Fitting a nanobody to the DUF1659 protein of Tumebacillus

The site on this target, a DUF1659 domain-containing protein from Tumebacillus, mixes small and greasy helical side chains with acidic ones, next to a strand and a loop. A binder has to cover the nonpolar surface without stranding charges or backbone groups away from water. All structures and effects on binding described here are computed from a model's assessment of the interface, and none is measured.

Target sequence: MINTNEGFSSMSLHLQTGFDEKGAPLYKDKSYSRVLPSAAQDDVYAVGEALASLSSYQLHHIQLTNREDLTRI

Starting nanobody: QVQLVESGGGLVQAGGSLRLSCVVSGSVSNVLLEGWYRQAPGKQRELVAAISSTGLIIYVDSVKGRFTISKDNAKKTVYLQMNSLKPEDTADYFCNLVLKGGGFTHVWGQGTQVTVSS

Folding the sequences together gives this model.
């Protein structure tokens, strides 16, 4: 029998910060932790958009990373 | 008109605790996100913690496990419980609301200073 413990998830905003000298897009990530694993994806994205709105950077996508510990019992 | 008033800052020794409060006054609708930001001298303002209208909670990694955001909707108050404080937590702490309409509107308080001595 396997017991599964869900840890806190993290979210990472992938932001376009501009373009290089050749016109290719430049990106950076901003990461946040302690996201509850039950968070709705629509809510995660809305929060990410709200946080991105403080800057002129365009939100490209959000990476949501979940963590689970598996233990044989 | 919406106003945010922070309180609870002060001087505390490393390892100590403080509880910040942010009272929201005025009529608000369409609140998406409530949060705390901080700004140390010479640095950019950074998010510390936020809580969404549906209960989603996030923290910056540097405060993980030490700070807790909560809210009391009846009192229109957002709290930040800060435990195990470190000198690097020294900053001006700002309450923030994000209102969702046609776009995003940020409302800021005037801030409360937290100083952590070693």

Residues are numbered sequentially along each chain, not by an antibody scheme. At the start, the binder's CDR2 loop lies near target Val35, Asp43, Val44 and Val47, while CDR3 meets the helix around target Ala50. Each trial modifies the best design so far and is compared with it.

Trial 1 makes Ser52Asn/Leu56Glu in CDR2, where Ser52 hydrogen-bonds to target Asp43 and Leu56 rests on target Val35, Val44 and Val47. Computed binding goes down sharply. The variant has no reliable pose, so its contacts are unknown. Burying a carboxylate among valines would be costly, but the two substitutions cannot be judged separately.

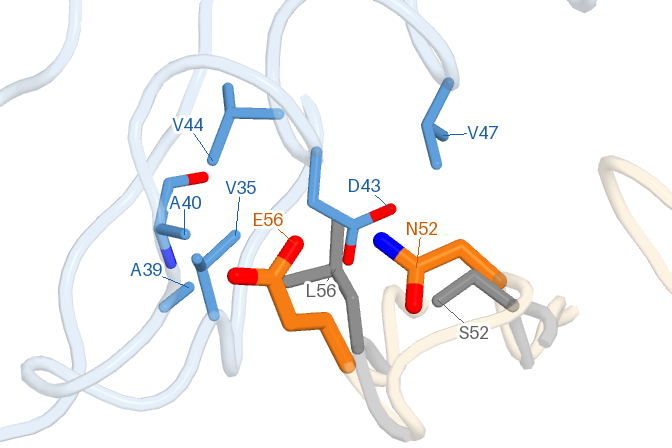
Ser52Asn/Leu56Glu laid onto the earlier pose near target Val35, Asp43, Val44 and Val47, with old side chains gray, new ones orange and target residues blue. Each close-up shows one of several predicted models, with close polar atoms joined by dashes; the text follows the consensus of the predictions, so the two can differ.

Trial 2 puts an aromatic ring against those same valines with Leu56Phe. Predicted affinity is about the same. The ring keeps target Val44 and Val47, gives up Val35 and reaches Met11, Arg34 and Ala39. The patch seems to accept a larger hydrophobe without rewarding it.

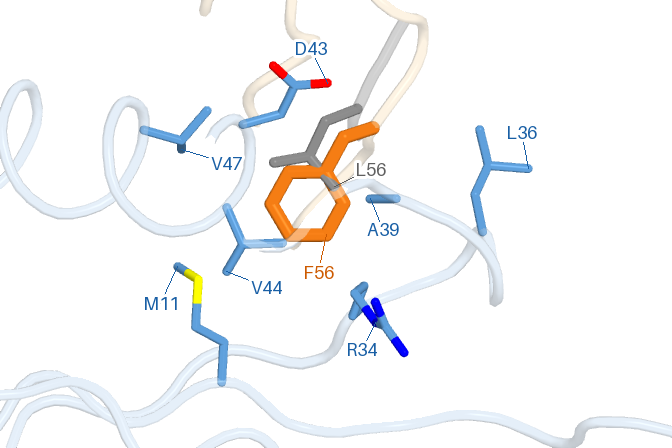
Leu56Phe with target Met11, Arg34, Ala39, Val44 and Val47.

In trial 3, Thr54Asp replaces a CDR2 residue that touches and hydrogen-bonds to target Asp43. Computed binding hardly moves. The aspartate still lies against Asp43, now with like charges close together, which suggests that the threonine's hydrogen bond contributes little.

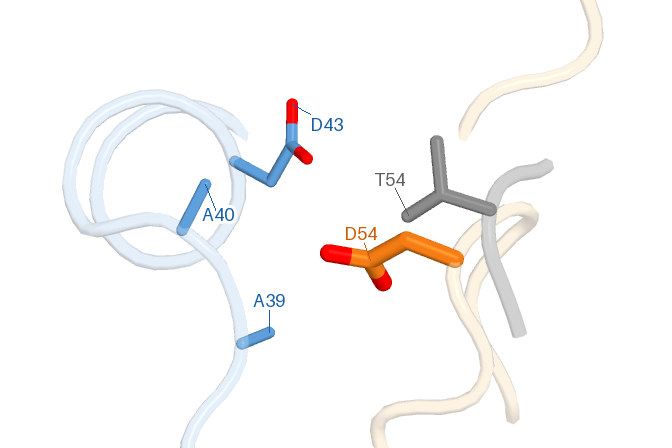
Thr54Asp beside target Ala39, Ala40 and Asp43.

Trial 4, Leu56Met, offers the target's valine cluster a more flexible chain than leucine. No real change in binding is predicted. Methionine keeps the valines and adds target Met11 and Ala39, so extra reach from this position again appears to buy little.

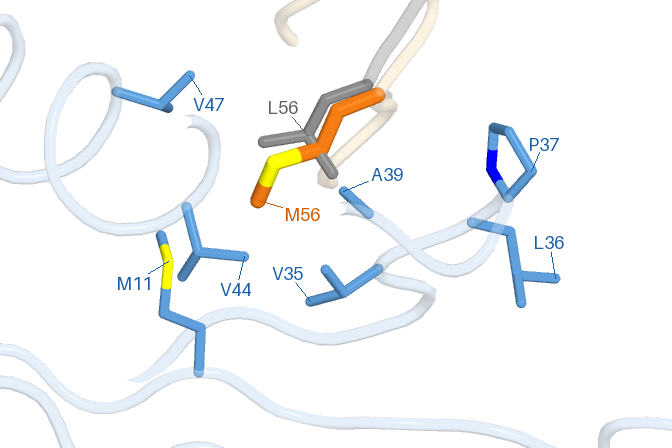
Leu56Met with target Met11, Val35, Ala39, Val44 and Val47.

Trial 5 tests Leu56Ile on the same cluster, moving the branch point toward the backbone. Predicted affinity stays level. Isoleucine holds target Val44 and Val47 and trades Val35 for Ala39 and Asp43. In this pose the hydrophobes tried at 56 look interchangeable, and the starting design remains the reference.

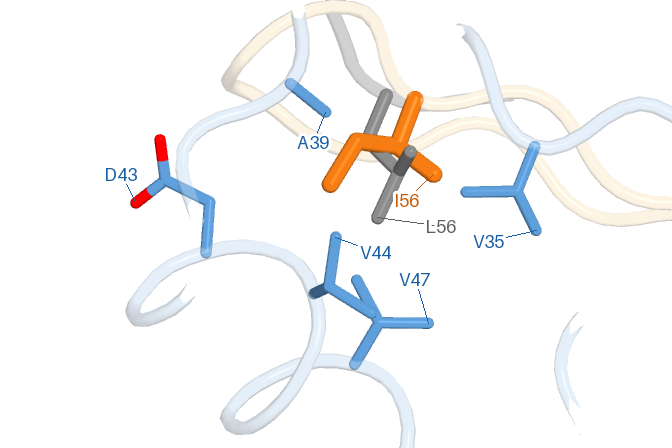
Leu56Ile with target Val35, Ala39, Asp43, Val44 and Val47.

Trial 6 makes Thr54Ile, removing the hydroxyl that bonds to target Asp43. The substitution is predicted to stabilize the complex and is carried forward. The pose shifts, and Ile54 nestles among target Met11, Val35, Ala39, Asp43, Val44 and Val47, while its backbone hydrogen-bonds to that of target Leu36. Binder Leu56 leaves Val44 and meets target Tyr32, binder Ile58 gains target Leu51, and framework Leu47 loses its hold on Tyr32 and Leu51. Isoleucine probably anchors the loop in a nonpolar pocket that threonine and aspartate leave unused by them.

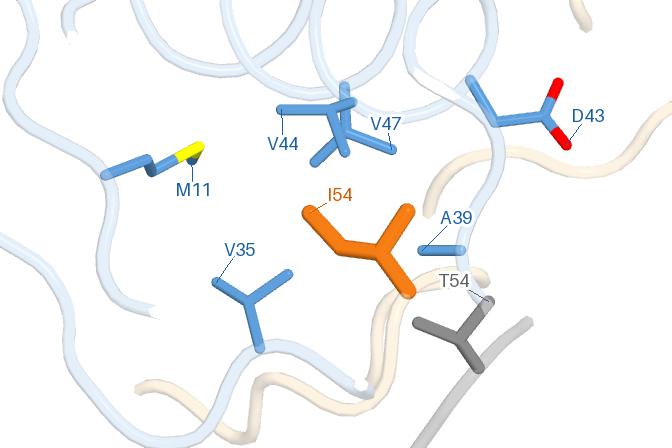
Thr54Ile, with the old binder laid onto the new pose, among target Met11, Val35, Ala39, Asp43, Val44 and Val47.

Trial 7 turns to CDR1 with Leu33Ile, where the leucine leans on target Leu51. Computed binding is essentially unchanged, and leucine stays. Isoleucine only grazes target Val47 and Ala50, implying that the lost contact matters little.

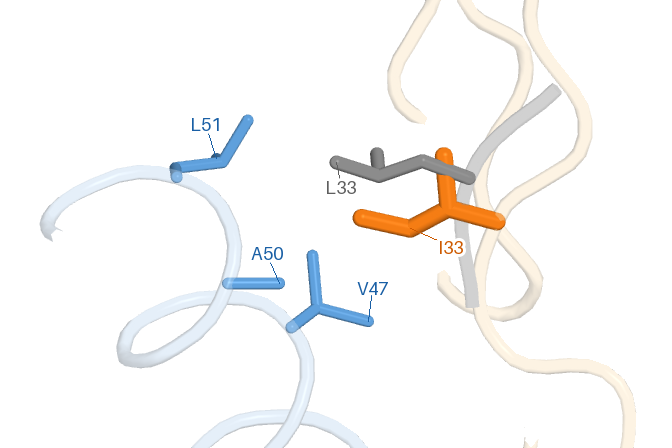
Leu33Ile near target Val47, Ala50 and Leu51.

Trial 8, Gly55Leu, adds a side chain to a CDR2 position that only brushes target Arg34 and Leu36. This is predicted to impair binding. The leucine settles on Leu36, but binder Leu32 slides from target Val47 to Ala50, and a salt bridge between binder Lys100 and target Asp43 disappears. Glycine may permit a backbone shape that seats the neighboring Ile54 well.

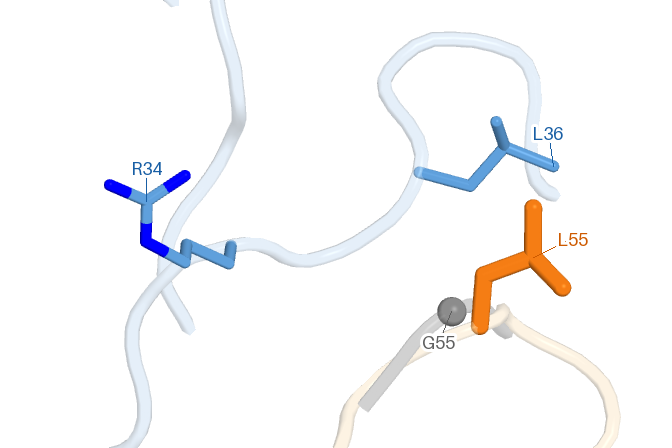
Gly55Leu beside target Arg34 and Leu36.

Trial 9 combines Ser53Trp/Leu56Ser. Binder Ser53 is in faint contact with target Val47, and Leu56 covers target Tyr32 and Val35. Predicted affinity decreases. Trp53 lies against target Asp43 and hydrogen-bonds to it, while Ser56 bonds to the backbone of target Ser33. The new bonds may not repay the loss of nonpolar cover at 56, though the bulky tryptophan could also be responsible.

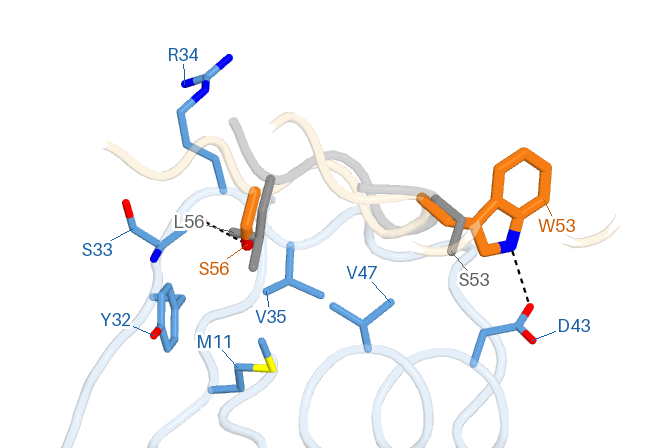
Ser53Trp/Leu56Ser with target Tyr32, Ser33, Val35, Asp43 and Val47.

Trial 10 pairs Ser53Tyr/Phe104His, changing the same lightly engaged serine and a CDR3 ring that sits on target Glu49 and Ala50. Together they are predicted to destabilize the complex. Tyr53 touches and hydrogen-bonds to target Asp43, and His104 does likewise with Glu49 but loses Ala50. Exposed hydrogen bonds may be a poor exchange for phenylalanine's packing, or an aromatic at 53 may be unwelcome, and the pair cannot tell these apart.

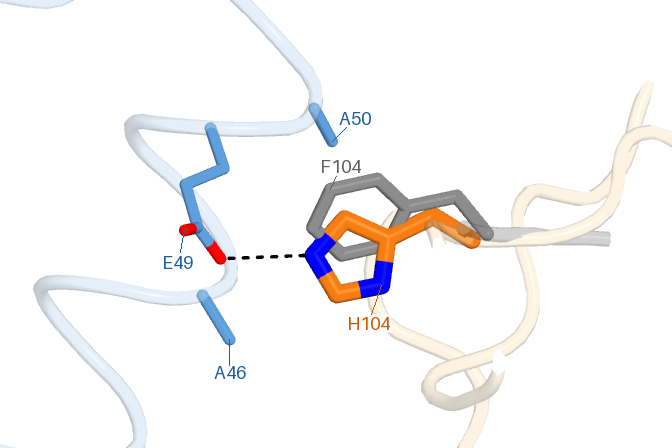
Phe104His with target Ala46, Glu49 and Ala50.

In trial 11, Leu56Val shortens the side chain lying on target Tyr32 and Val35. Computed binding goes up, making this the best design so far. Valine keeps both partners, and framework Tyr37 loses contact with target Leu54, so the contacts do not explain the gain. With Ile54 in the pocket, a compact residue that favors extended backbone may simply fit better beside the target's strand.

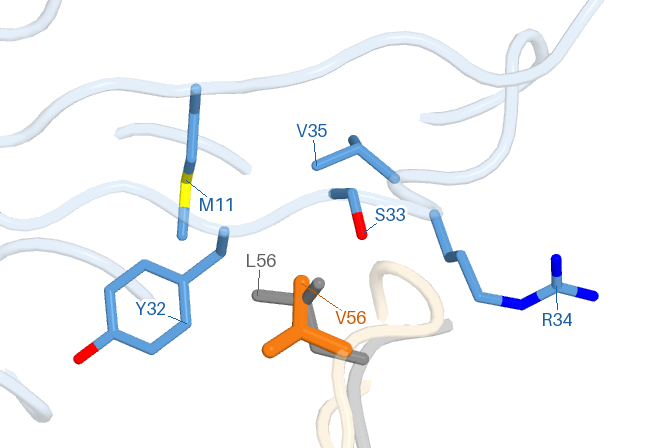
Leu56Val against target Tyr32, Ser33, Arg34 and Val35.

Trial 12 makes Ile54Lys/Val56Leu, replacing the pocket residue and the valine on target Tyr32 and Val35. Predicted affinity falls. The pose shifts, Lys54 touches only target Asp43, and the backbone bond to target Leu36 is gone. Leu56 moves onto target Asp43, Val44 and Val47, close to its starting place. A charged residue probably cannot occupy the pocket, but undoing Leu56Val may account for some or all of the decline.

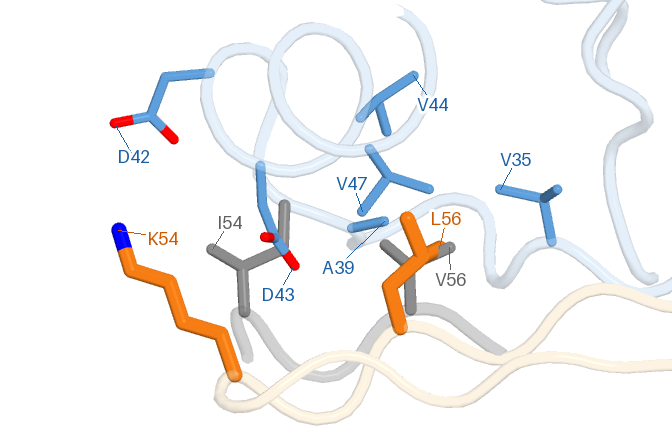
Ile54Lys/Val56Leu, with the old binder laid onto the new pose, near target Val35, Asp43, Val44 and Val47.

Trial 13, Ser53Arg, places a positive charge where the binder's serine skims target Leu36 and Val47. The complex is predicted to be about as stable as before. Arginine forms a salt bridge with target Asp43, but its benefit is probably offset by the water both groups must shed and the flexibility arginine loses.

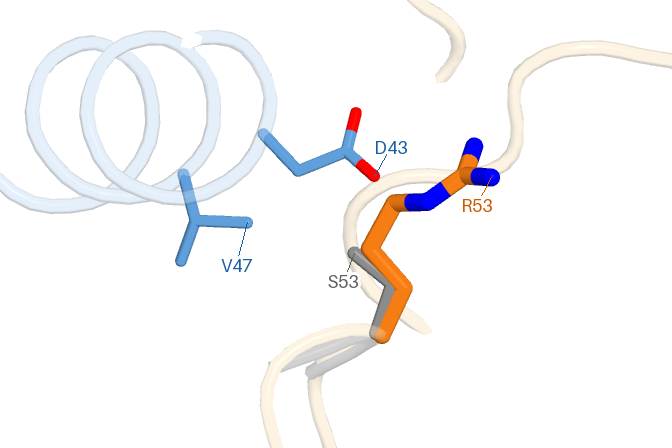
Ser53Arg with target Asp43 and Val47.

Trial 14 makes Ile54Leu, swapping isomers in the pocket bounded by target Met11, Val35, Ala39, Asp43, Val44 and Val47. It is predicted to impair binding severely. The leucine retains the backbone bond to target Leu36 and every partner except Met11. Elsewhere, binder Ser52 loses target Val47, binder Ile58 loses target Leu51, and CDR1 gains contacts with target Ala50 and Leu54. These changes hardly explain so large a drop, but the pocket may depend on isoleucine's exact shape, with its branch next to the backbone.

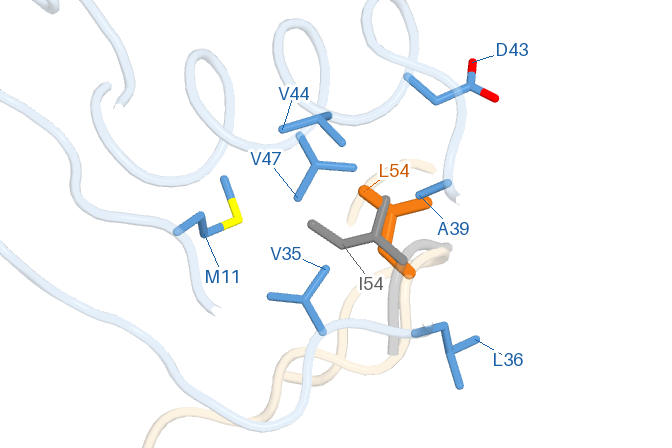
Ile54Leu among target Met11, Val35, Leu36, Ala39, Val44 and Val47.

Trial 15, Ser53Thr, adds a methyl group to the binder serine at the fringe of target Leu36 and Val47. Computed binding holds steady. Threonine makes the same glancing contacts, as expected for a position at the edge of the interface.

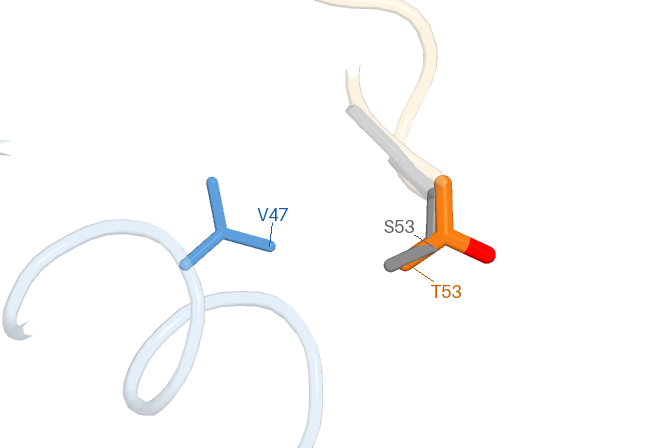
Ser53Thr near target Val47.

Trial 16 makes Ser52Thr/Val98Tyr. Binder Ser52 rests on target Val47, and Val98 in CDR3 has no consistent partner in this pose. The pair is predicted to improve binding, and both substitutions are kept. Thr52 stays on Val47, while Tyr98 spans target Ala50 and Leu54 and hydrogen-bonds to target Ser53. Binder Phe104 also reaches that serine, and binder Leu32 gains Ala50 as binder Leu33 lets go of target Leu51. The tyrosine's added cover of the helix is a plausible cause, although neither substitution is tested alone.

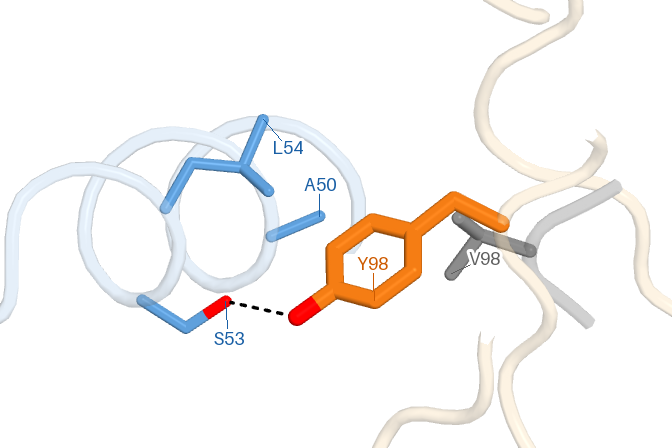
Val98Tyr with target Ala50, Ser53 and Leu54.

Trial 17, Lys100Leu, removes a CDR3 charge that now only brushes target Ala46. Predicted affinity shows no clear change, and lysine is retained. Leucine finds no lasting contact, so this position seems to lie outside the working interface.

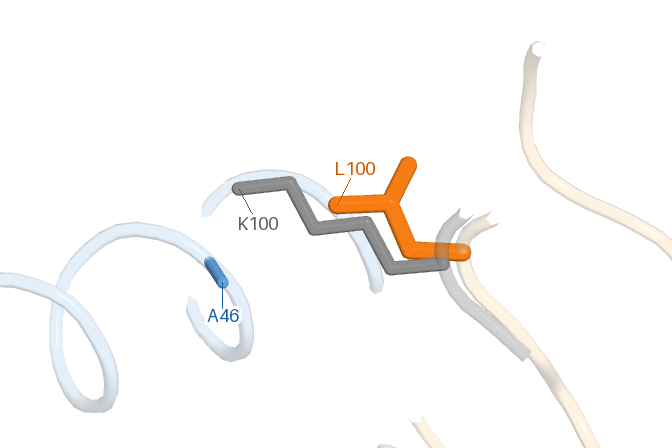
Lys100Leu near target Ala46.

Trial 18 makes Ser53Leu, at the binder serine that grazes target Val47. Computed binding is again about the same, and the substitution is not kept. Leucine lies against target Asp43, whose charged surface probably offers a hydrophobe little.

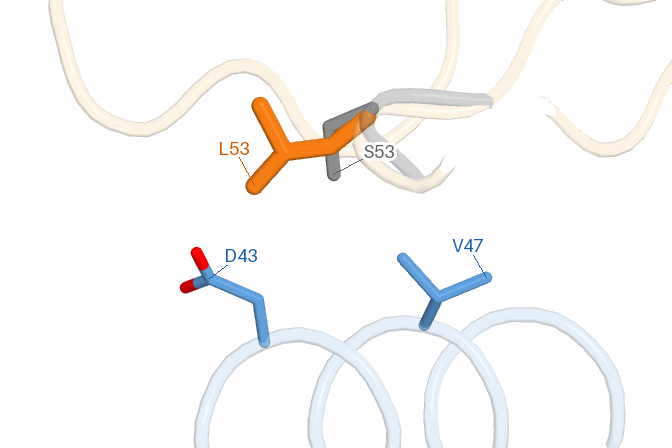
Ser53Leu with target Asp43 and Val47.

The best design overall comes from trial 16 and carries Ser52Thr/Thr54Ile/Leu56Val/Val98Tyr. Its predicted binding is far better than that of the start, and its interface is modelled with confidence.

Final nanobody: QVQLVESGGGLVQAGGSLRLSCVVSGSVSNVLLEGWYRQAPGKQRELVAAITSIGVIIYVDSVKGRFTISKDNAKKTVYLQMNSLKPEDTADYFCNLYLKGGGFTHVWGQGTQVTVSS

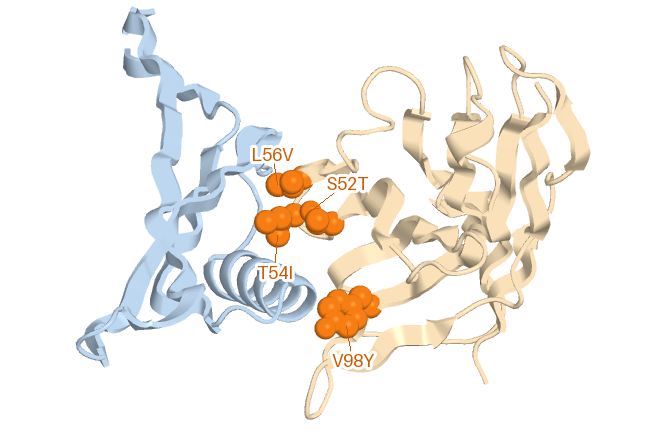
The final complex, with the target pale blue, the binder pale orange and side chains that differ from the start as orange spheres.

The predictions favor a binder anchored by well-fitted nonpolar side chains. Binder position 54 wants isoleucine in the pocket around target Met11, Val35, Ala39, Val44 and Val47, with its backbone bonded to target Leu36. Beside it, they favor glycine at 55 and a compact valine at 56 on target Tyr32 and Val35. Binder Thr52 on target Val47 and binder Ile58 on target Tyr32 and Leu51 complete the CDR2 surface. Along the helix, the favored design covers target Ala50 with binder Leu32 and the aromatic rings of Tyr98 and Phe104, the tyrosine also bonding to target Ser53.

The clearest things to avoid are leucine at binder positions 54 and 55. Lysine at 54, glutamate or serine at 56, histidine at 104, asparagine at 52 and aromatics at 53 are suspect, though each appears only in a pair. Binder positions 33, 53 and 100 tolerate the single substitutions tried without predicted gain, and none of the new hydrogen bonds or salt bridges to target Asp43 or Glu49 comes with better computed binding.